# Design review: a minibinder for an Activator of Hsp90 ATPase homologue domain

The starting design was a helical minibinder of 71 residues, set against an Activator of Hsp90 ATPase homologue 1/2-like C-terminal domain-containing protein from Acidobacteriota. All structures and changes in binding described here came from computation, not experiment.

Target sequence: MCKTITQKVRFRAAPSAVYDLLVSATDEIGRRFRMGEGSGIVVDLAPATRVVRAWREADYPEGVFSMAAFTLRPTETGAELTLTHRGVPKALIPRTEERWRRDYWEPMKRTLTAAASG

Starting design: DEDEEDEFEEWLDALLASGGIPASYKPKLRKVFKEINKIGKANKENGKRFVLEYLLTHFPERFAEYEEENA

The two are predicted to dock like this:
């Protein structure tokens, strides 16, 4: 059974600033990436708008990839990120949901808020 | 493994056509499929599964019935 992880997060920073934290200078469509516990292949890069990664982790079954999509839209105070993460092995869904919040959104908020406060 | 690539191309063409998805997506999805196969020892089912998850996310109305049958 496949469940979709959907998370929405707001940042006090422009979509471009959030996008820059989600990508590296070496990211290119079709190229392999590594990002925290995840690795795989870059699928979409649309500056300030969208990132899609074919995402797997070390304990995924061999050859299995999930689809992690990050979409950004401007808000009056900055940006809203929507994560859509499909195809995560069922047993790994709870830790994946927690890890996005703990290891990505919370640190990103601190980084982007500090920069904006300047 | 050229035979696997031909089967994938035919499958992808049929899938994109069935959902009315622009053929311009094909080169990107082919490249991603090939990279997944390299990592997964050419297990084409995993690459096909990723392509379906991608299309369901970005064209959900065009493939909604497919997801429910395969859930």
């Amino acid at each position: 059974m496949c469940k979709t992880i959907t998370q929405k997060v707001r940042f006090r920073a422009a979509p471009s600033a959030v996008y820059d934290l989600l990508v590296s200078a070496t990211d290119e469509i079709g190229r392999r990436f590594r990002m925290g516990e995840g690795s795989g292949i870059v699928v979409d890069l649309a500056p300030a708008t969208r990132v899609v990664r074919a995402w797997r982790e070390a304990d995924y079954p061999e050859g299995v990839f999930s689809m992690a999509a990050f979409t950004l839209r401007p808000t009056e105070t900055g940006a809203e990120l929507t994560l859509t993460h499909r195809g995560v092995p069922k047993a790994l869904i709870p830790r994946t949901e927690e890890r996005w919040r703990r290891d990505y959104w919370e640190p990103m908020k601190r980084t982007l808020t500090a920069a904006a406060s300047g | 493994d050229e035979d696997e690539e031909d089967e994938f191309e035919e499958w992808l063409d049929a899938l994109l056509a069935s959902g009315g998805i622009p053929a311009s997506y094909k080169p990107k999805l082919r490249k991603v499929f090939k990279e997944i196969n390299k990592i997964g020892k050419a297990n084409k089912e995993n690459g096909k599964r990723f392509v379906l998850e991608y299309l369901l996310t970005h064209f959900p109305e065009r493939f909604a019935e497919y997801e429910e049958e395969n859930a």

The binder laid its second and third helices across the target's strands and neighbouring loops. From helix 2 and the loop after it, V32, I36 and I39 covered target I41, V43 and F65. From helix 3, F50, Y54 and T57 met a patch including target V43, V52, A54 and M67. Salt bridges ringed this core, linking binder K28 to target D44, E35 to target R32, and E53 and E67 to target R86.

Each candidate carried binder mutations made on the template, the best design at that point, and was compared with it.

## V32Y, F50Y and E53Y

V32Y, F50Y and E53Y together were expected to give a far weaker binder. No reliable placement on the target emerged. Tyrosines may have crowded the nonpolar contacts at 32 and 50, and E53's charge pairing with target R86 was removed, but the effects could not be separated.

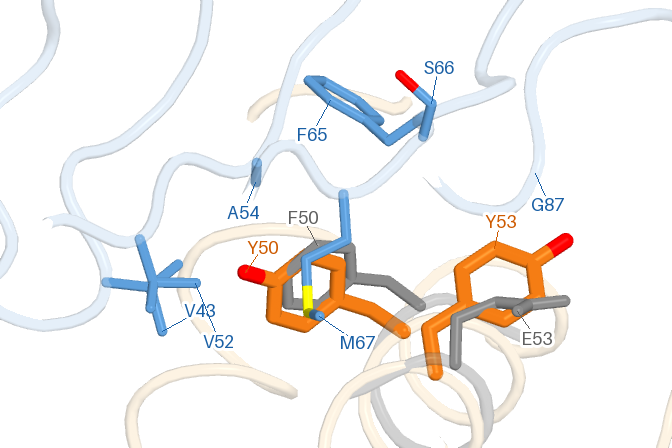
F50Y and E53Y near target V43, F65 and M67, with old side chains gray, new ones orange and target residues blue. Only one of the repeated predictions is pictured each time, with dashes for its possible hydrogen bonds; some don't hold up in repeat predictions, and the text doesn't count them.

## G40A

With G40A, the candidate was expected to bind far more weakly. Its position on the target became uncertain, although G40 had only grazed target G63. The binder's loop may need a backbone shape that glycine adopts most easily.

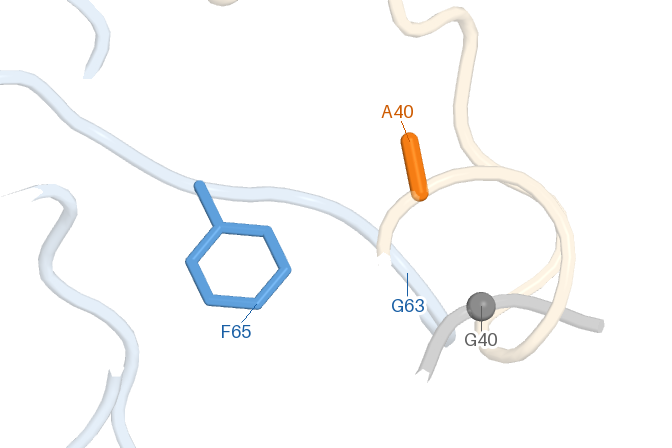
G40A laid onto the earlier design's pose, beside target G63 and F65.

## T57E

T57E was expected to make a stronger binder and became the template. Glutamate kept threonine's contacts with target M67 and T84, hydrogen-bonded to T84, and formed salt bridges with target R50 and R86. The longer side chain probably helped by reaching more of this arginine-flanked surface.

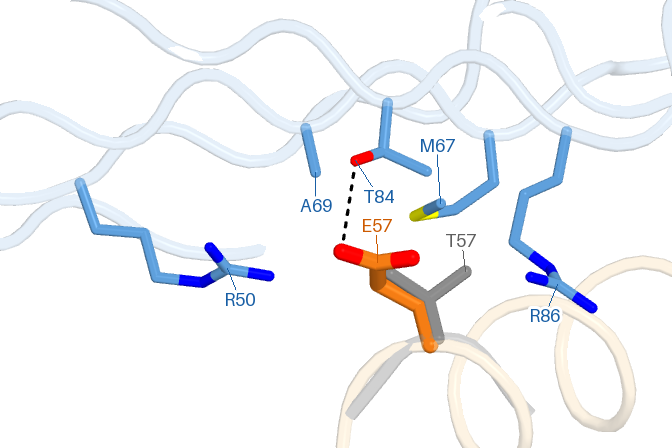
T57E among target R50, M67, T84 and R86.

## I36V and I39V

Pairing I36V with I39V gave what was expected to be a much weaker binder. Both valines still reached target F65 and also met I41, but position 39 lost target R32, and binder V32 lost target I41. Shorter side chains may have filled this patch less snugly.

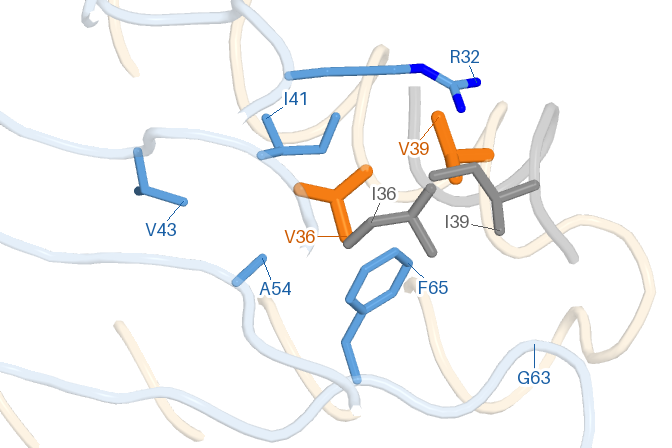
I36V and I39V near target R32, I41 and F65.

## E53L and H58L

The candidate with E53L and H58L was expected to be a stronger binder, and both mutations were carried forward. L53 gave up the salt bridge to target R86 but lay against that residue and G87. L58 only brushed target R50, to which histidine had hydrogen-bonded. Meanwhile, binder R49 gained hydrogen bonds to the backbone of target F65 and G87. The new contacts apparently outweighed the lost ones, though neither leucine could be credited alone.

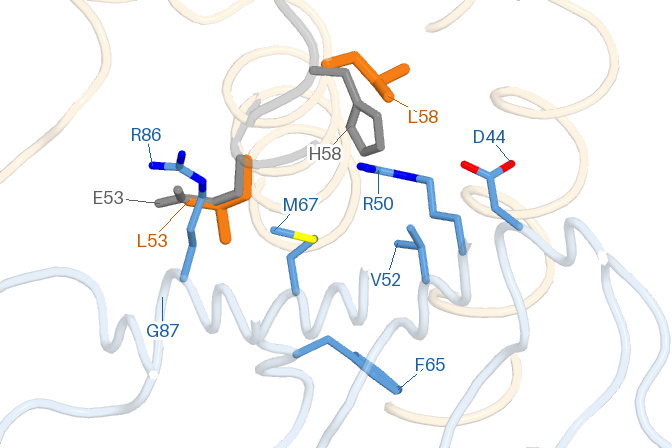
E53L and H58L near target R50, V52, R86 and G87.

## L58F

L58F left the expected binding about the same, so the template stood. The ring reached target R50, V52 and A69, while binder E57 lost target A69 and binder E67 lost its salt bridge to target R86. Gains and losses may have cancelled.

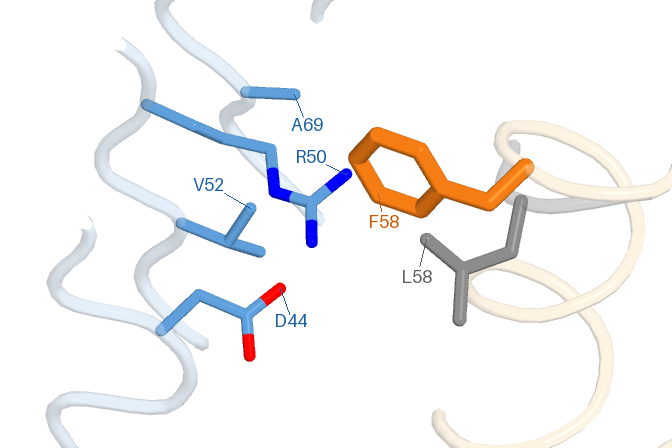
L58F beside target R50, V52 and A69.

## G40M

A weaker binder was expected from G40M, even though methionine added contact with target G63 and F65. Alanine had fared worse still, which pointed to the loss of glycine's backbone freedom more than to bulk.

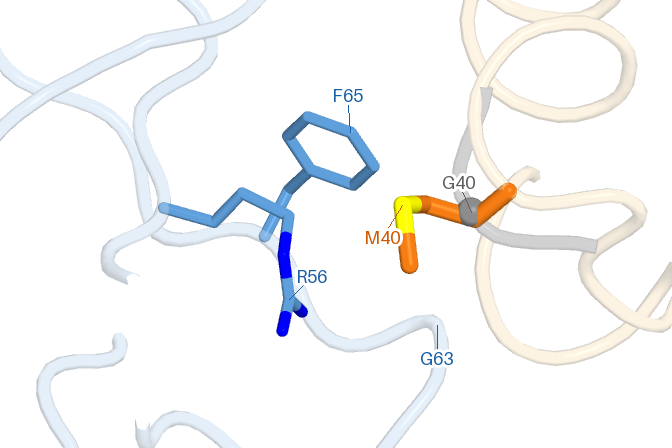
G40M beside target G63 and F65.

## E57P

E57P was also expected to bind more weakly. Proline touched only target R86, giving up the salt bridges and the contacts with target M67, A69 and T84. Lacking a backbone NH, it may also have distorted helix 3.

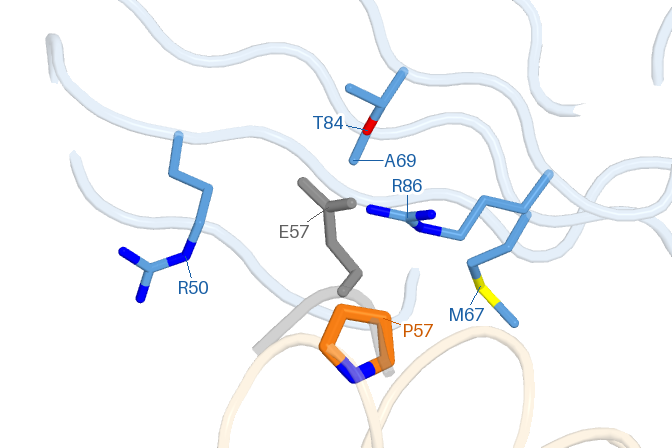
E57P near target R50, M67, T84 and R86.

## F50Y

On its own, F50Y was expected to produce a far weaker binder. Tyrosine stayed against target V43, A54 and M67 and added hydrogen bonds to the backbone of target R53 and A54, while binder L53 lost target G87. Those bonds may not have repaid the cost of fitting a hydroxyl into a tight, largely nonpolar site.

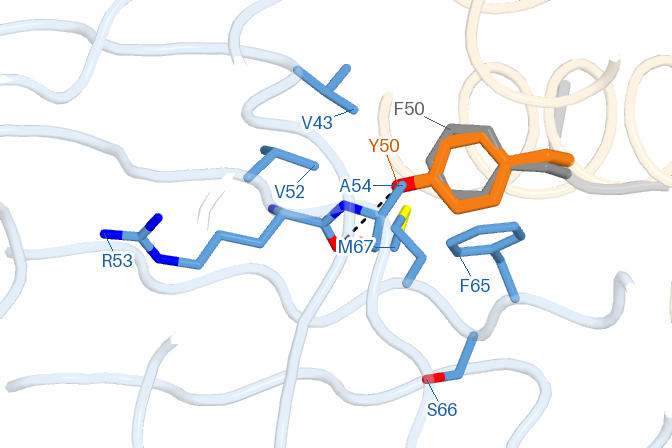
F50Y among target V43, R53, A54 and M67.

## E35D, I36N and R49Q

Combining E35D, I36N and R49Q was expected to weaken binding greatly. D35 scarcely reached target I41, and N36 abandoned target F65. Q49 still bonded to the target backbone, at G63 and F65 instead of F65 and G87. Thinner nonpolar cover from helix 2 was a plausible cause, but was not isolated.

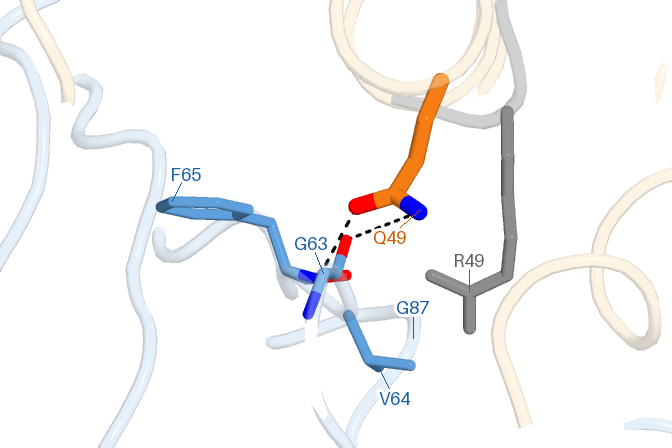
R49Q beside target G63, V64, F65 and G87.

## K41E

The K41E candidate was expected to be neither stronger nor weaker, and was not kept. Lysine had hardly touched target E62, and glutamate put a like charge near it. At this edge of the interface, water probably softened the repulsion.

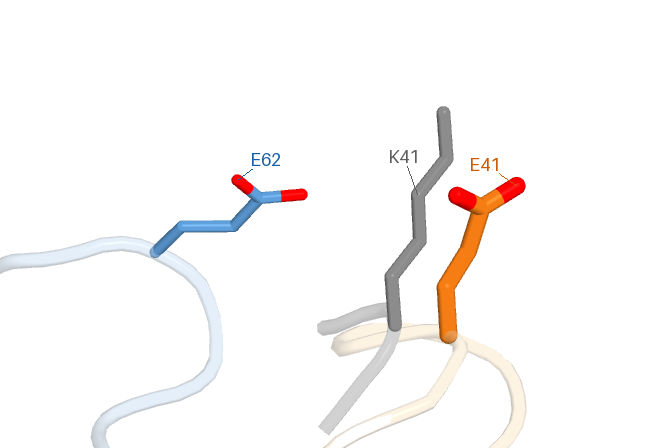
K41E beside target E62.

## A42R and F50A

With A42R and F50A, expected binding was roughly unchanged, and the template stayed. R42 lost alanine's contact with target G63, and A50 kept only a faint touch on target M67. Binder L53 gained target S66 and M67, perhaps compensating. The ring at 50 thus seemed dispensable, at least in this pairing.

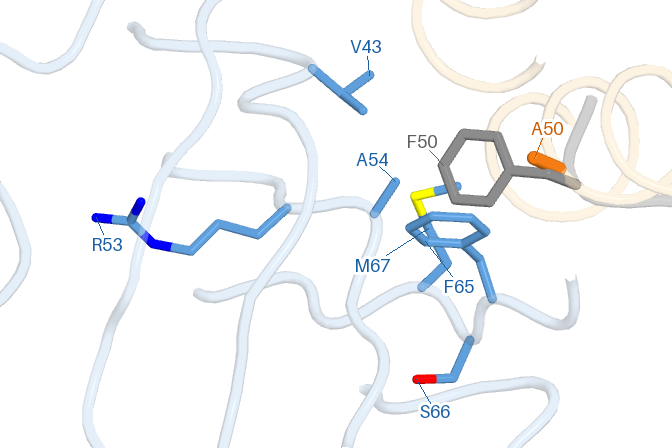
F50A near target V43, A54, S66 and M67.

## N46Q, Y54A and E69L

N46Q, Y54A and E69L yielded a candidate expected to be a far weaker binder. A54 lost tyrosine's contacts with target V43, D44 and V52, including the hydrogen bond to D44. Q46 moved its backbone hydrogen bond from target G63 to E62, and L69 left target K3. Binder K28 and R49 also lost their polar links to the target, so the cause may have been shared.

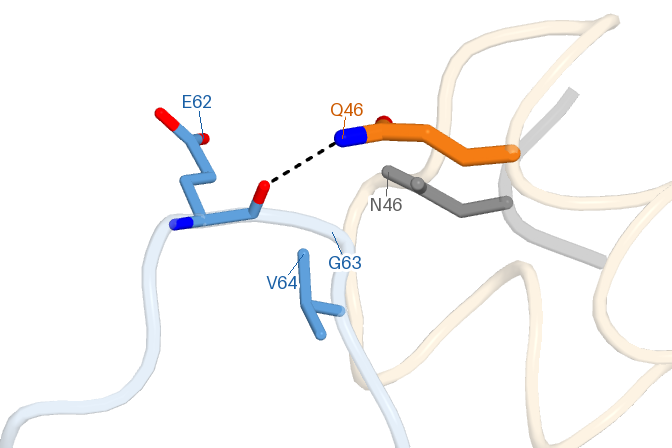
N46Q beside target E62, G63 and V64.

## R49E, Y54Q and E69Q

A much weaker binder was expected from R49E, Y54Q and E69Q. Glutamate could not donate arginine's hydrogen bonds to the backbone of target F65 and G87. Q54 met only target M67, leaving V43, D44 and V52, and Q69 lost target K3. The losses at 49 and 54 were the likeliest causes.

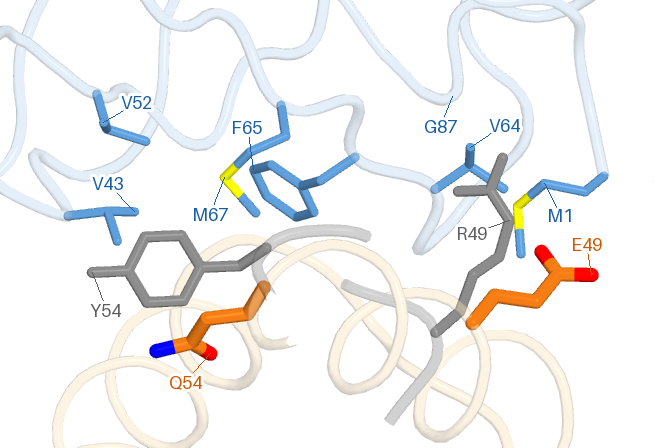
Y54Q and R49E near target V43, V52, F65 and G87.

## K31L, F50V and E57L

Together, K31L, F50V and E57L were expected to make a stronger binder, which became the template. L31 added target I29 to the existing contact with G30. V50 withdrew from phenylalanine's site and touched target F65. L57 surrendered the salt bridges but kept target A69 and T84, while binder I36 regained target I41. A closer nonpolar fit may explain the gain, which belonged to the set as a whole.

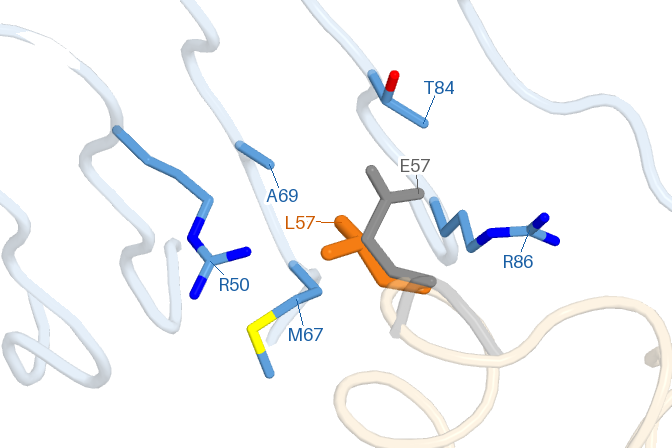
E57L among target R50, A69, T84 and R86.

## I39V, N46Q and Y54A

The candidate bearing I39V, N46Q and Y54A was expected to be a weaker binder. V39 lost target F65, and A54 retained only target M67. New hydrogen bonds from binder Q46 and G40 to the backbone of target E62 and G63, respectively, apparently did not compensate.

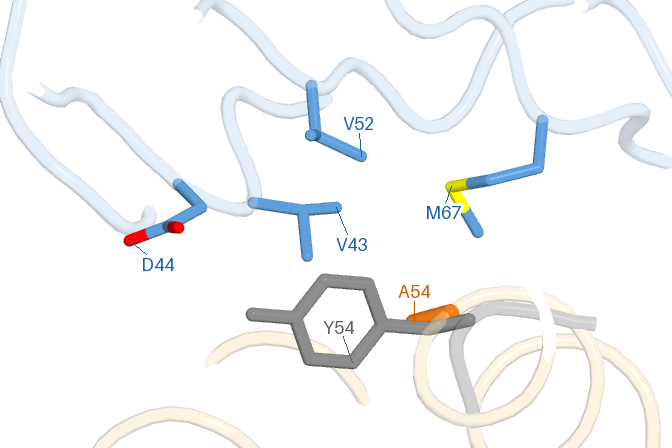
Y54A near target V43, D44, V52 and M67.

## F33W

F33W made no appreciable difference to expected binding and was not adopted. Neither ring made lasting contact with the target.

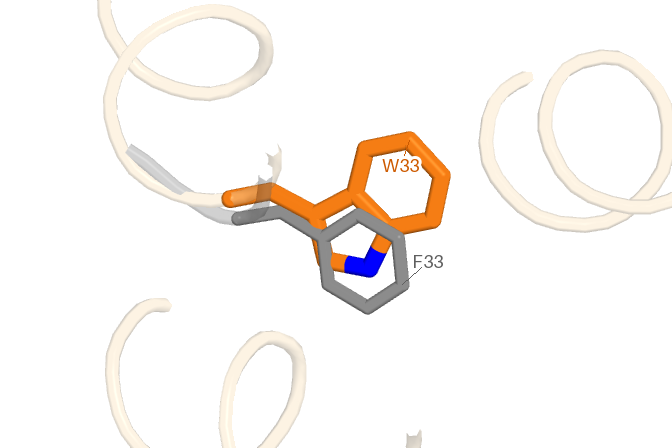
F33W, with no target residue close enough to be drawn.

## The resulting design

The best design overall came from the K31L, F50V and E57L candidate. It differed from the start by K31L, F50V, E53L, T57L and H58L, and was expected to be a far stronger binder, with a confidently modelled interface.

Final design: DEDEEDEFEEWLDALLASGGIPASYKPKLRLVFKEINKIGKANKENGKRVVLLYLLLLFPERFAEYEEENA

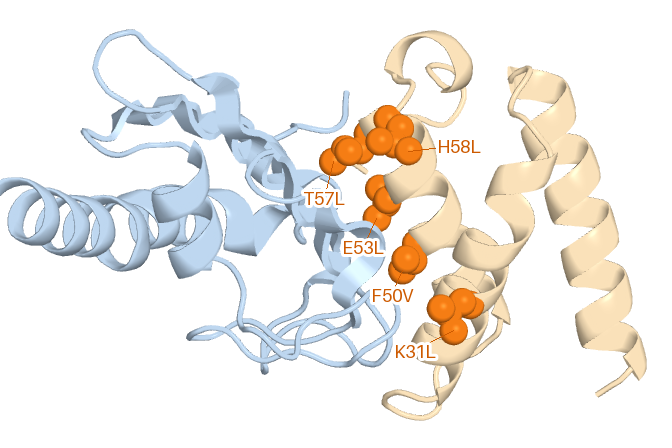
The final complex, with the target pale blue, the binder pale orange and side chains that differ from the start as orange spheres.

## What this target wants

The predictions favored broad nonpolar cover with a few polar anchors. Binder L31, V32, I36 and I39 covered target I29, V43, I41 and F65. Leucines at 53 and 57 suited the surface around target M67, A69, T84 and R86, where glutamate salt bridges could be given up. Position 50 accepted phenylalanine or, alongside other mutations, a small nonpolar residue.

The polar anchors were binder Y54 and K28 at target D44, R49 at the backbone of target F65 and G87, and E67 at target R86. Every candidate that replaced Y54 or R49, or shortened I36 or I39, was predicted to bind more weakly, though each carried several mutations.

Single mutations gave the clearest warnings: the predictions favored keeping glycine at binder position 40 and avoiding tyrosine at 50 and proline at 57. The substitutions tried alone at 33, 41 and 58 made little predicted difference.